# An antibody Fv against a cupredoxin domain

The surface this binder covers combines strands and loops of a cupredoxin domain-containing protein from Hyphomicrobiales. It is rich in acidic side chains, with several lysines and some nonpolar residues among them. The binder is an antibody Fv, made of a heavy and a light variable domain. All structures and binding effects described here are computed, so however reasonable they look, they remain predictions and not measurements.

Target sequence: MAVAFCGGALVAASPALAEDGPTLTLTVKDHKFDQAQPKAVANKPFTIIVKNLDQTPMEFESKSLRVEKIIKGGAEASFKIRALAPGKYKFEDEFHDKTAKGELVVE

Starting design: VH: EVQLVESGGGLVQPGGSLRLSCAASGFTVSEYGMHWVRQAPGKGLEWVAYIFQEVDLISYADSVKGRFTISADTSKNTAYLQMNSLRAEDTAVYYCARSLTPTSKAFAYWGQGTLVTVSS VL: DIQMTQSPSSLSASVGDRVTITCRASQSIVKWVAWYQQKPGKAPKLLIYSNSNLHSGVPSRFSGSRSGTDFTLTISSLQPEDFATYYCQQGKGTLYTFGQGTKVEIK

The predicted pose of the binder on its target:
Amino acid sequence: MAVAFCGGALVAASPALAEDGPTLTLTVKDHKFDQAQPKAVANKPFTIIVKNLDQTPMEFESKSLRVEKIIKGGAEASFKIRALAPGKYKFEDEFHDKTAKGELVVE
Amino acid sequence: EVQLVESGGGLVQPGGSLRLSCAASGFTVSEYGMHWVRQAPGKGLEWVAYIFQEVDLISYADSVKGRFTISADTSKNTAYLQMNSLRAEDTAVYYCARSLTPTSKAFAYWGQGTLVTVSS
Amino acid sequence: DIQMTQSPSSLSASVGDRVTITCRASQSIVKWVAWYQQKPGKAPKLLIYSNSNLHSGVPSRFSGSRSGTDFTLTISSLQPEDFATYYCQQGKGTLYTFGQGTKVEIK
Repeated sequence: MAVAFCGGALVAASPALAEDGPTLTLTVKDHKFDQAQPKAVANKPFTIIVKNLDQTPMEFESKSLRVEKIIKGGAEASFKIRALAPGKYKFEDEFHDKTAKGELVVE
Repeated sequence: EVQLVESGGGLVQPGGSLRLSCAASGFTVSEYGMHWVRQAPGKGLEWVAYIFQEVDLISYADSVKGRFTISADTSKNTAYLQMNSLRAEDTAVYYCARSLTPTSKAFAYWGQGTLVTVSS
Repeated sequence: DIQMTQSPSSLSASVGDRVTITCRASQSIVKWVAWYQQKPGKAPKLLIYSNSNLHSGVPSRFSGSRSGTDFTLTISSLQPEDFATYYCQQGKGTLYTFGQGTKVEIK
């Protein structure tokens, strides 16, 4: 009833923004990402979903993307990523980084 | 306030068993990496075992694999180290430690230690 | 197996001295090191995590750095309370290794 008229939302001078943007899904199986060089659009925020299809835990980690999370076997995690300048952004599964790494290409 | 209190150390004969406890307060034990680190008299630190219960992760140093079992009981907020087939070289002060954050590799919180002496 | 080789094993120094302790990783996959201080009869205390980040409450005279496989702890001006044993420690995947320790003694 009055929730739509919660004046804060109406009075908040910000229009509703598309904060989520597009979604990139990365899958790990046999300690390898399904995409070695996935792509994203520059200067737009987006979401990365990481699905761990292995039975053992993984740690999705990227300093440049500002993400770090342990994802148990069979689970997934969602990461909201800020708008990025054009460039290449390294990521890895820190538990299996000899085989499970990649580079997000933002253009 | 984060606190870790070890107990269960004592004198035991070679081949014997002992269970150490690490009672935790100020956080939920399943939400962090919990470690056992030991220090033989006059020697350096040796990592022993690790559990991160929330993500089903358990790991051991080669020197204790097959003899030691790490576990945690969230209802008691306590981590355990079951030590079987004890040897003289297992004589040490055993510390319980917690990771700085759930993903950190650094040990930010430590208990006071409990002494295990394995001798005839 | 990853080994962390600390040097020196011991050193003697005076209050006010600059002290440098080095820890060398046996493999280049080691990217992050923590440093600990331990006094006789006490548990270790975390000083530095992730090579160079000061843990809460640690004096700014402590600093850490990395060059390749060499990790360094520096005490810029040694204080009486700094006479202790110092350890480096790495974690990679699910395995953890300490250096053998460096005893800092009063000259």

Binder residues carry the prefix H: or L: for the heavy or light chain, and target residues have no prefix. Numbering runs sequentially along each chain and does not follow an antibody scheme.

In the starting model, CDR-H2 rests against the target: H:Phe52 on Ile70, H:Val55 on Ile70 and Lys72, and H:Leu57 on Pro57 and Phe95, while H:Asp56 forms a salt bridge with Lys72. In CDR-H3, H:Thr103 lies against Glu68 and Ile70, and H:Lys105 pairs with Glu59 and Glu94. From CDR-L3, L:Lys92 pairs with Glu94 and Asp97. Each mutant is made from the best design so far and compared with it.

## CDR-L3 beside Phe95

L:T94A shortens L:Thr94, a CDR-L3 residue with no lasting contact on the target. The mutant ranks higher and becomes the best design so far. L:Ala94 sits against Phe95. Elsewhere, H:Lys105 trades Glu94 for Glu61 and Glu68, and L:Trp32 gains a hydrogen bond to Glu61. A plain methyl group probably suits the aromatic ring better than a branched side chain bearing a hydroxyl.

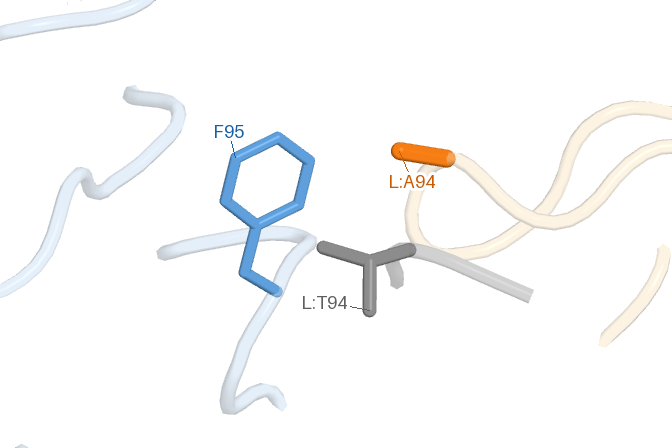
L:T94A beside Phe95, with the old side chain in gray, the new one in orange and the target's residues in blue. In every panel, a dashed line is a polar contact in that particular model; the discussion ignores those that don't recur across predictions.

L:A94S adds a hydroxyl to the alanine that touches Phe95. The modelled interface deteriorates, and alanine stays. Serine makes no stable contact, H:Lys105 swings back from Glu61 and Glu68 to Glu94, and H:Thr103 loses a contact with Lys69. As with threonine, a polar group seems to be a poor neighbor for the ring.

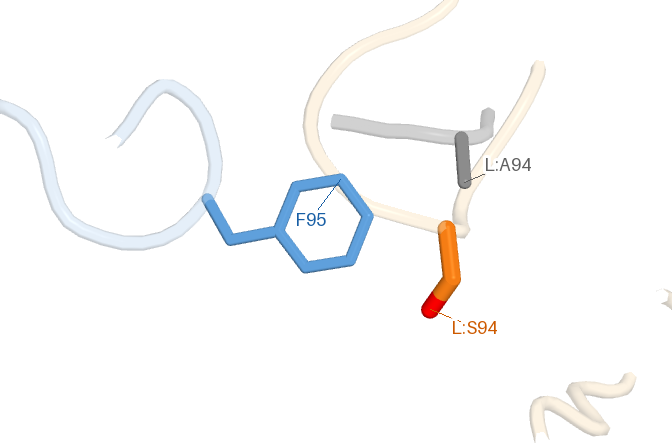
L:A94S, shown with Phe95 of the target.

L:A94M replaces the same Phe95 contact with a long, flexible, nonpolar side chain. This mutant is inferior by the score and is set aside. Methionine does reach Phe95, but H:Lys105 again loses Glu61 and Glu68, and H:Thr103 loses Lys69. The position appears to need a side chain that is small as well as nonpolar, perhaps because extra bulk shifts the neighboring loops.

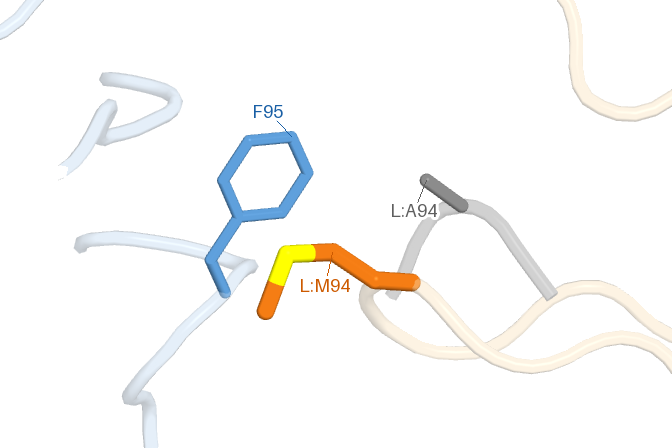
L:A94M, shown with Phe95 of the target.

## The light chain and the acidic surface

L:I29N and L:K92R come together. L:Ile29 in CDR-L1 has no regular partner on the target, whereas L:Lys92 forms salt bridges with Glu94 and Asp97, lies along Glu94 and hydrogen-bonds to its backbone. The pair is predicted to boost binding, and both are carried forward. L:Asn29 hydrogen-bonds to Asp97. L:Arg92 gives up the backbone bond but adds Glu92 to its salt bridges, and H:Lys105 moves from Glu61 to Glu94. Arginine's broad guanidinium group is well suited to clustered carboxylates, although this mutant cannot divide the credit between the two changes.

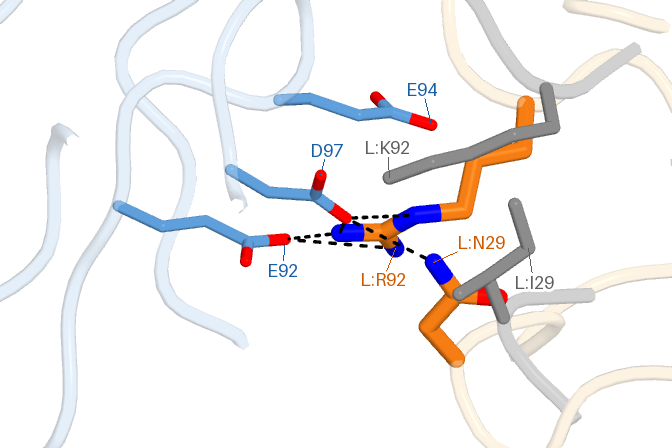
L:K92R and L:I29N, shown with Glu92, Glu94 and Asp97.

The next mutant combines H:P102D, L:W32E and L:H55F. L:Trp32 in CDR-L1 hydrogen-bonds to Glu61 and leans on Lys63, while H:Pro102 in CDR-H3 and L:His55 in CDR-L2 have no consistent target contacts. The result is superior by the score, so all three mutations are kept. Neither H:Asp102 nor L:Phe55 picks up a firm contact, and L:Glu32 lands near the like charges of Glu61 and Glu68, which would ordinarily be unfavorable. The contacts do not explain the gain, and no single mutation can claim it.

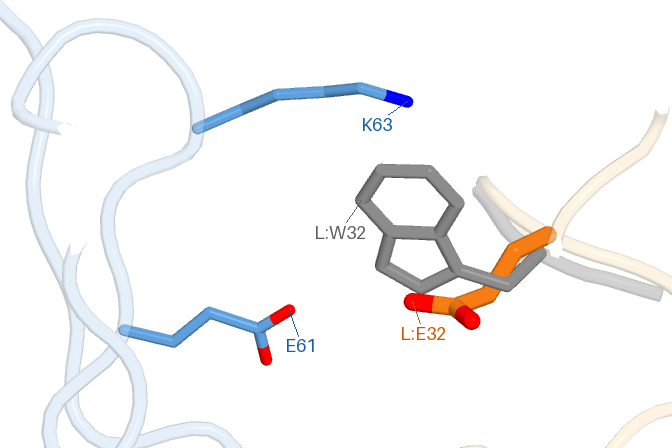
L:W32E, shown with Glu61 and Lys63.

## Around Ile70 and the Glu92–Asp97 segment

H:F52I exchanges the CDR-H2 ring that rests on Ile70 for a smaller, branched side chain. The modelled interface improves, making this the best design so far. H:Ile52 only grazes Ile70, but H:Thr103 now settles against that residue. H:Lys105 loses its salt bridge with Glu68, and L:Glu32 is no longer close to the same glutamate. Removing the ring may let CDR-H3 fit better and ease some repulsion, so the benefit is probably indirect.

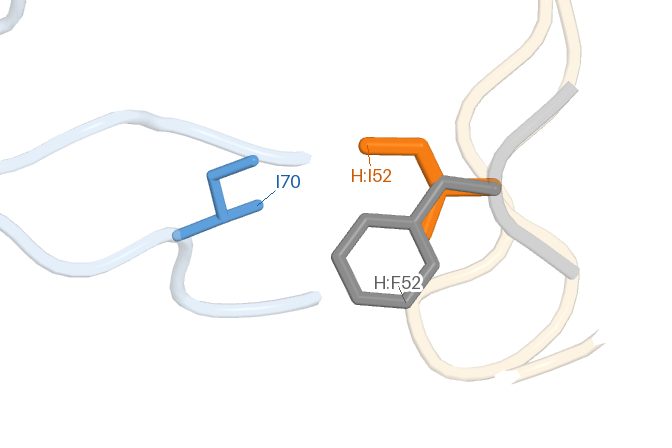
H:F52I, shown with Ile70.

L:R92Y puts tyrosine in place of the arginine that pairs with Glu92, Glu94 and Asp97. The mutant ranks lower, and arginine is retained. Tyrosine hydrogen-bonds to Glu92 and Asp97 and lies against Glu94 and Asp97, while L:Asn29 loses its bond to Asp97. Neutral hydrogen bonds seem unable to replace a positive charge in such an acidic spot.

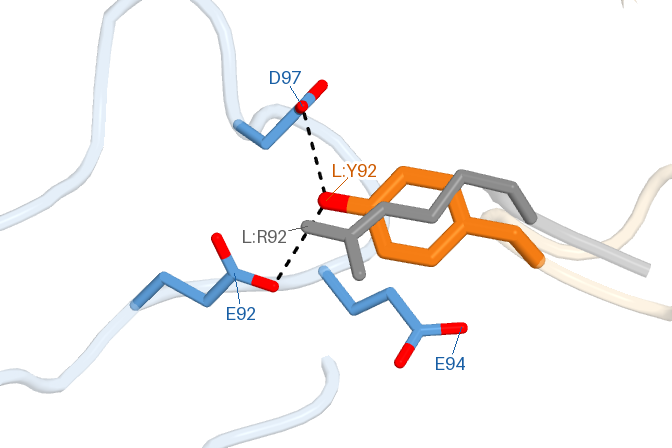
L:R92Y, shown with Glu92, Glu94 and Asp97.

H:E54S removes the charge from H:Glu54, a CDR-H2 residue that only brushes Lys72. The ranking is essentially unchanged, and the mutation is not adopted. Serine's contact with Lys72 is just as faint, which suggests that this position contributes little with either side chain.

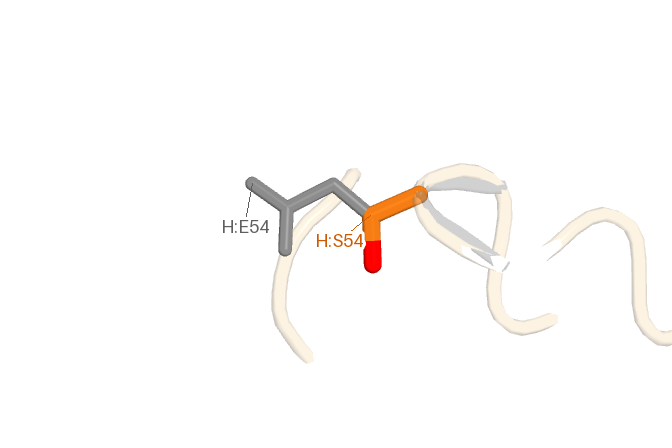
H:E54S, with no target residue near enough to be drawn.

H:T103N alters the CDR-H3 threonine that lies against Glu68 and Ile70. It is predicted to diminish binding, so threonine stays. Asparagine makes a hydrogen bond to the backbone of Glu68 but gives up the side-chain packing, and L:Glu32 comes close to Glu68 again. Threonine's methyl group likely serves the nonpolar Ile70 better than an amide can.

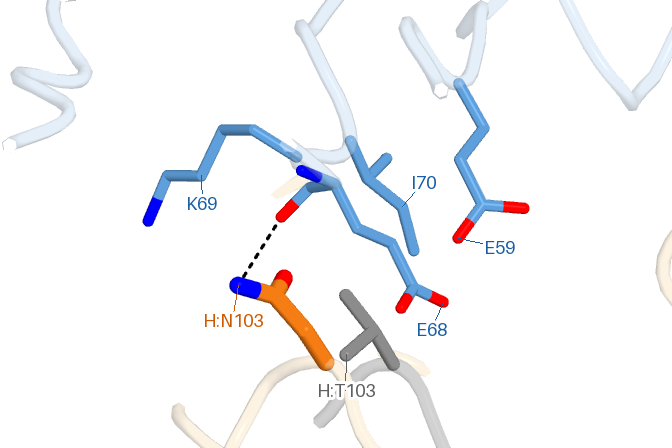
H:T103N, shown with Glu59, Glu68, Lys69 and Ile70.

## CDR-L3 and its neighboring loops

L:R92W offers a large indole ring in exchange for the salt bridges of L:Arg92 with Glu92, Glu94 and Asp97. The mutant ranks far lower and is dropped. Tryptophan touches the same residues and hydrogen-bonds to Asp97, but it cannot offset their charge. Covering carboxylates with a bulky neutral ring probably costs them water while returning little.

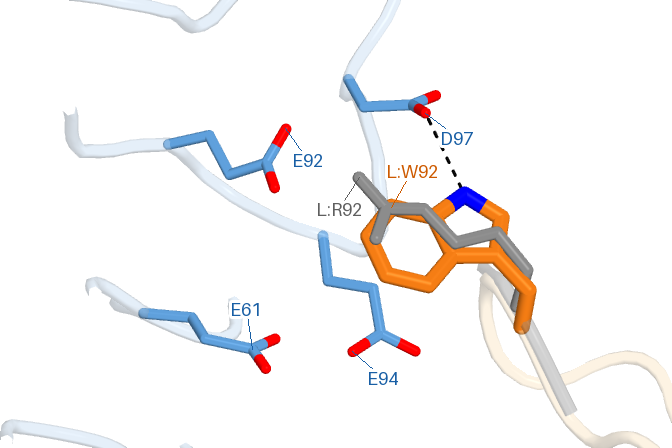
L:R92W, shown with Glu61, Glu92, Glu94 and Asp97.

H:L57I is paired with L:R92K. H:Leu57 in CDR-H2 lies on Pro57 and Phe95, and L:Arg92 holds the acidic cluster. The modelled interface deteriorates sharply, and neither change is kept. Yet H:Ile57 still touches Pro57 and Phe95 and adds Ile70, while L:Lys92 keeps the same salt-bridge partners. These contacts do not account for so large a loss. Side-chain shape may matter at either position, but the pair leaves open which one is responsible.

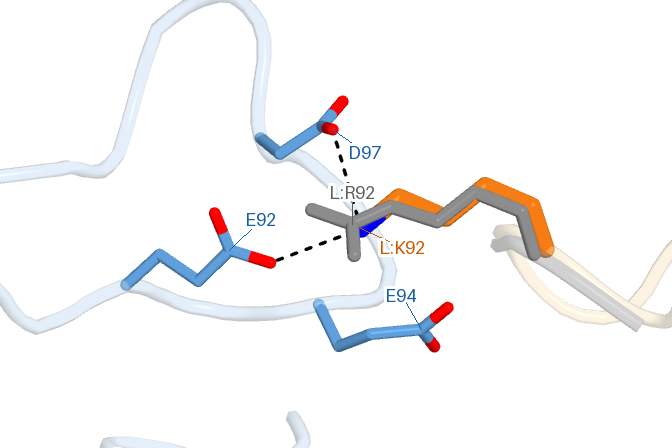
L:R92K, shown with Glu92, Glu94 and Asp97.

L:N29R, L:K31W and L:R92N change CDR-L1 and CDR-L3 at once. Beforehand, L:Asn29 hydrogen-bonds to Asp97, L:Lys31 has no settled contact, and L:Arg92 pairs with Glu92, Glu94 and Asp97. By the score the mutant is greatly inferior, and it is discarded. The model cannot place the binder reliably, so no new contacts can be read from it. Losing the charge at L:92 is a plausible cause, given the tyrosine and tryptophan results, though the other two mutations may share the blame.

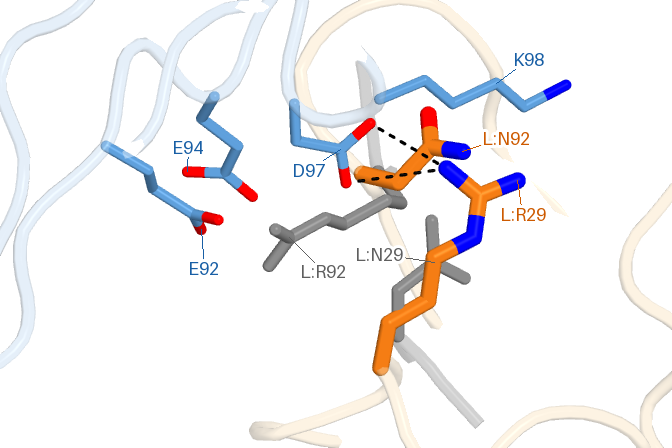
L:R92N and L:N29R, shown with Glu92, Glu94, Asp97 and Lys98.

L:G91T adds a side chain to L:Gly91, which makes only glancing contact with Glu94. This is predicted to diminish binding substantially, and glycine remains. Threonine gains no more hold on Glu94, and the adjacent L:Arg92 loses its salt bridge with that residue. Glycine may provide the room or backbone freedom that CDR-L3 needs to aim the arginine.

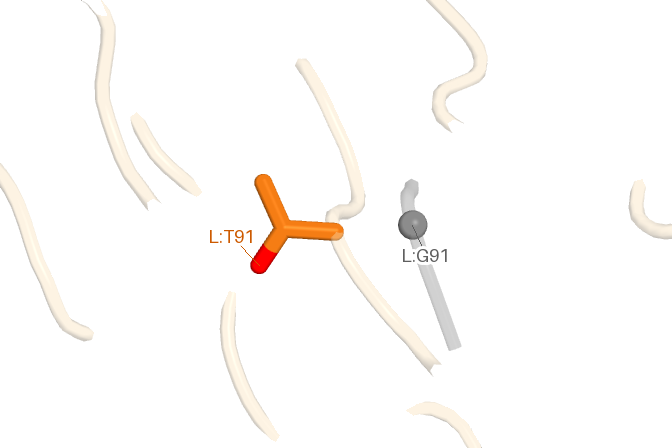
L:G91T, with no target residue within drawing range.

L:G93N adds a side chain on the other side of the arginine, where L:Gly93 hydrogen-bonds to Glu94 through its backbone. The mutant ranks higher and takes over as the best design so far. L:Asn93 preserves that bond and adds hydrogen bonds to the backbone of Glu94 and to Asp97. A short amide seems to fit here, reaching polar groups on the target loop without displacing what is already in place.

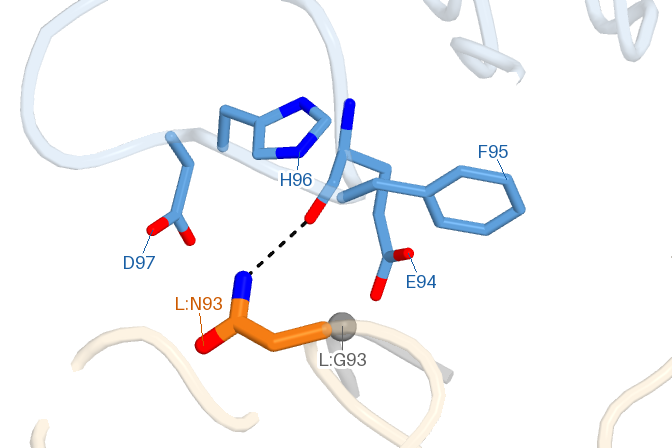
L:G93N, shown with Glu94, Phe95, His96 and Asp97.

L:R92K, now on its own, swaps one positive side chain for another at the contact with Glu92, Glu94 and Asp97. The mutant is inferior by the score, so arginine is kept. Lysine makes salt bridges with the same residues and also lies against Asp97, so charge alone is not the whole story. The flat guanidinium can probably share hydrogen bonds among the carboxylates better than a compact ammonium group. The loss is smaller than when H:L57I accompanied it, hinting that the isoleucine also carries a cost, though the two mutants have different parents.

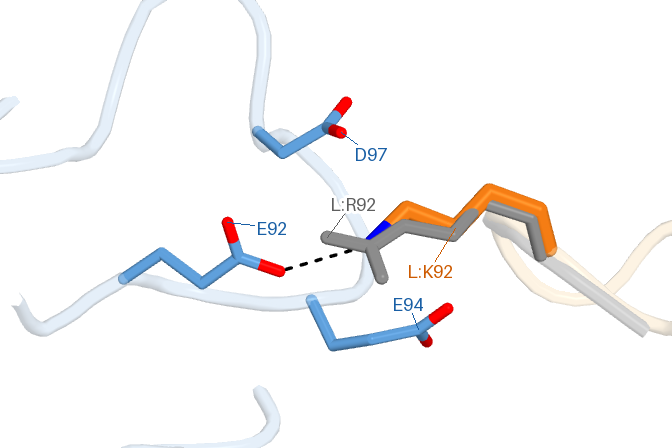
L:R92K, shown with Glu92, Glu94 and Asp97.

## The heavy-chain loops near Ile70 and Lys72

H:D102T changes a CDR-H3 aspartate that now sits at the edge of contact with Ile70. The score hardly moves, and aspartate stays. Threonine is equally marginal there, and L:Glu32 loses a salt bridge with Lys63 that it makes in the best design so far. Neither that bridge nor the charge at H:102 appears decisive.

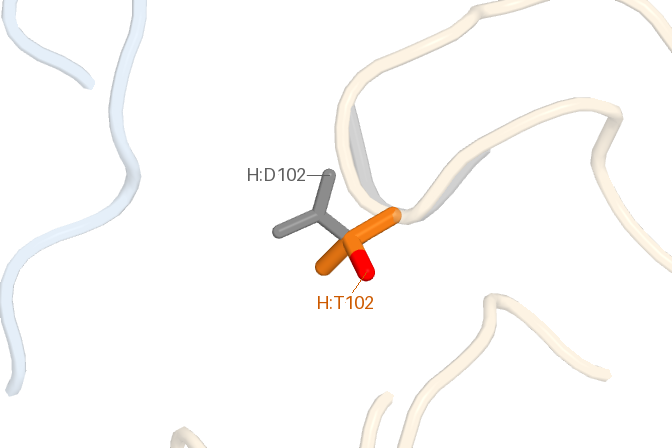
H:D102T, with no target residue close enough to appear.

H:D56L replaces the CDR-H2 aspartate that forms a salt bridge with Lys72. Predicted binding is about the same, and the mutation is not carried forward. Leucine loses the bridge and only skims Pro57. The ion pair may be worth little because water competes for both charges.

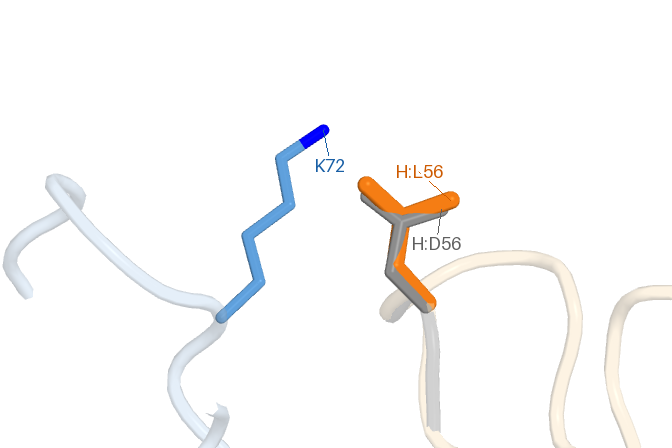
H:D56L, shown with Lys72.

H:V55I lengthens by one carbon the CDR-H2 valine that rests on Ile70. The modelled interface deteriorates, and valine is retained. Isoleucine touches Lys72 as well as Ile70, so the contacts alone do not explain the decline. The extra bulk may crowd a spot that valine already fills.

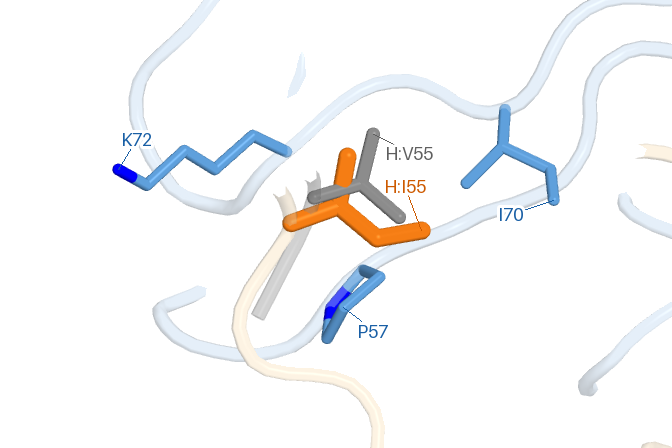
H:V55I, shown with Pro57, Ile70 and Lys72.

## The whole interface

The best design overall is the one reached with L:G93N. It carries H:F52I and H:P102D in the heavy chain, and L:I29N, L:W32E, L:H55F, L:K92R, L:G93N and L:T94A in the light chain. It ranks far higher than the starting design, and its interface is predicted with confidence.

Final design: VH: EVQLVESGGGLVQPGGSLRLSCAASGFTVSEYGMHWVRQAPGKGLEWVAYIIQEVDLISYADSVKGRFTISADTSKNTAYLQMNSLRAEDTAVYYCARSLTDTSKAFAYWGQGTLVTVSS VL: DIQMTQSPSSLSASVGDRVTITCRASQSNVKEVAWYQQKPGKAPKLLIYSNSNLFSGVPSRFSGSRSGTDFTLTISSLQPEDFATYYCQQGRNALYTFGQGTKVEIK

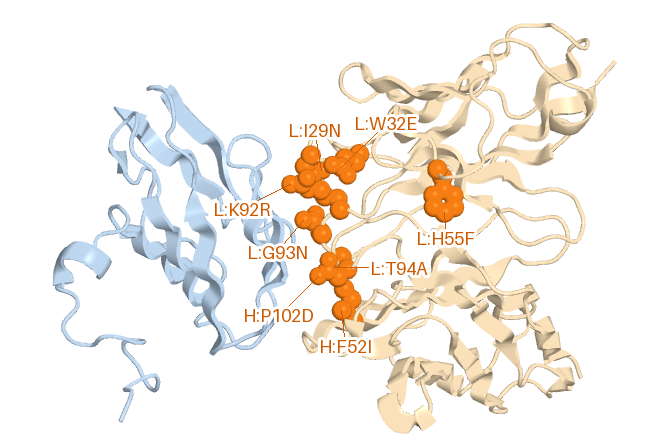
The whole final complex, with the target in pale blue, the binder in pale orange and the side chains that differ from the start as orange spheres.

The predictions favor a binder that meets Glu92, Glu94 and Asp97 with positive charge and hydrogen-bond donors. Arginine at L:92 is preferred over lysine, tyrosine and tryptophan. It is flanked by glycine at L:91 and asparagine at L:93, with L:Asn29 also reaching Asp97. H:Lys105 adds salt bridges to Glu59 and Glu94, though it is never varied.

On the nonpolar part of the surface, the predictions favor modest side chains: alanine at L:94 against Phe95, valine at H:55 and threonine at H:103 against Ile70, and isoleucine over phenylalanine at H:52. H:Leu57 covers Pro57 and Phe95 and is probably best left alone. H:54, H:56 and H:102 each tolerate the substitution tried singly there.

The changes to avoid, by these models, are removing the charge at L:92, placing a branched side chain at L:91, putting a hydroxyl or a long chain at L:94, enlarging H:55, and trading the packing at H:103 for a hydrogen bond.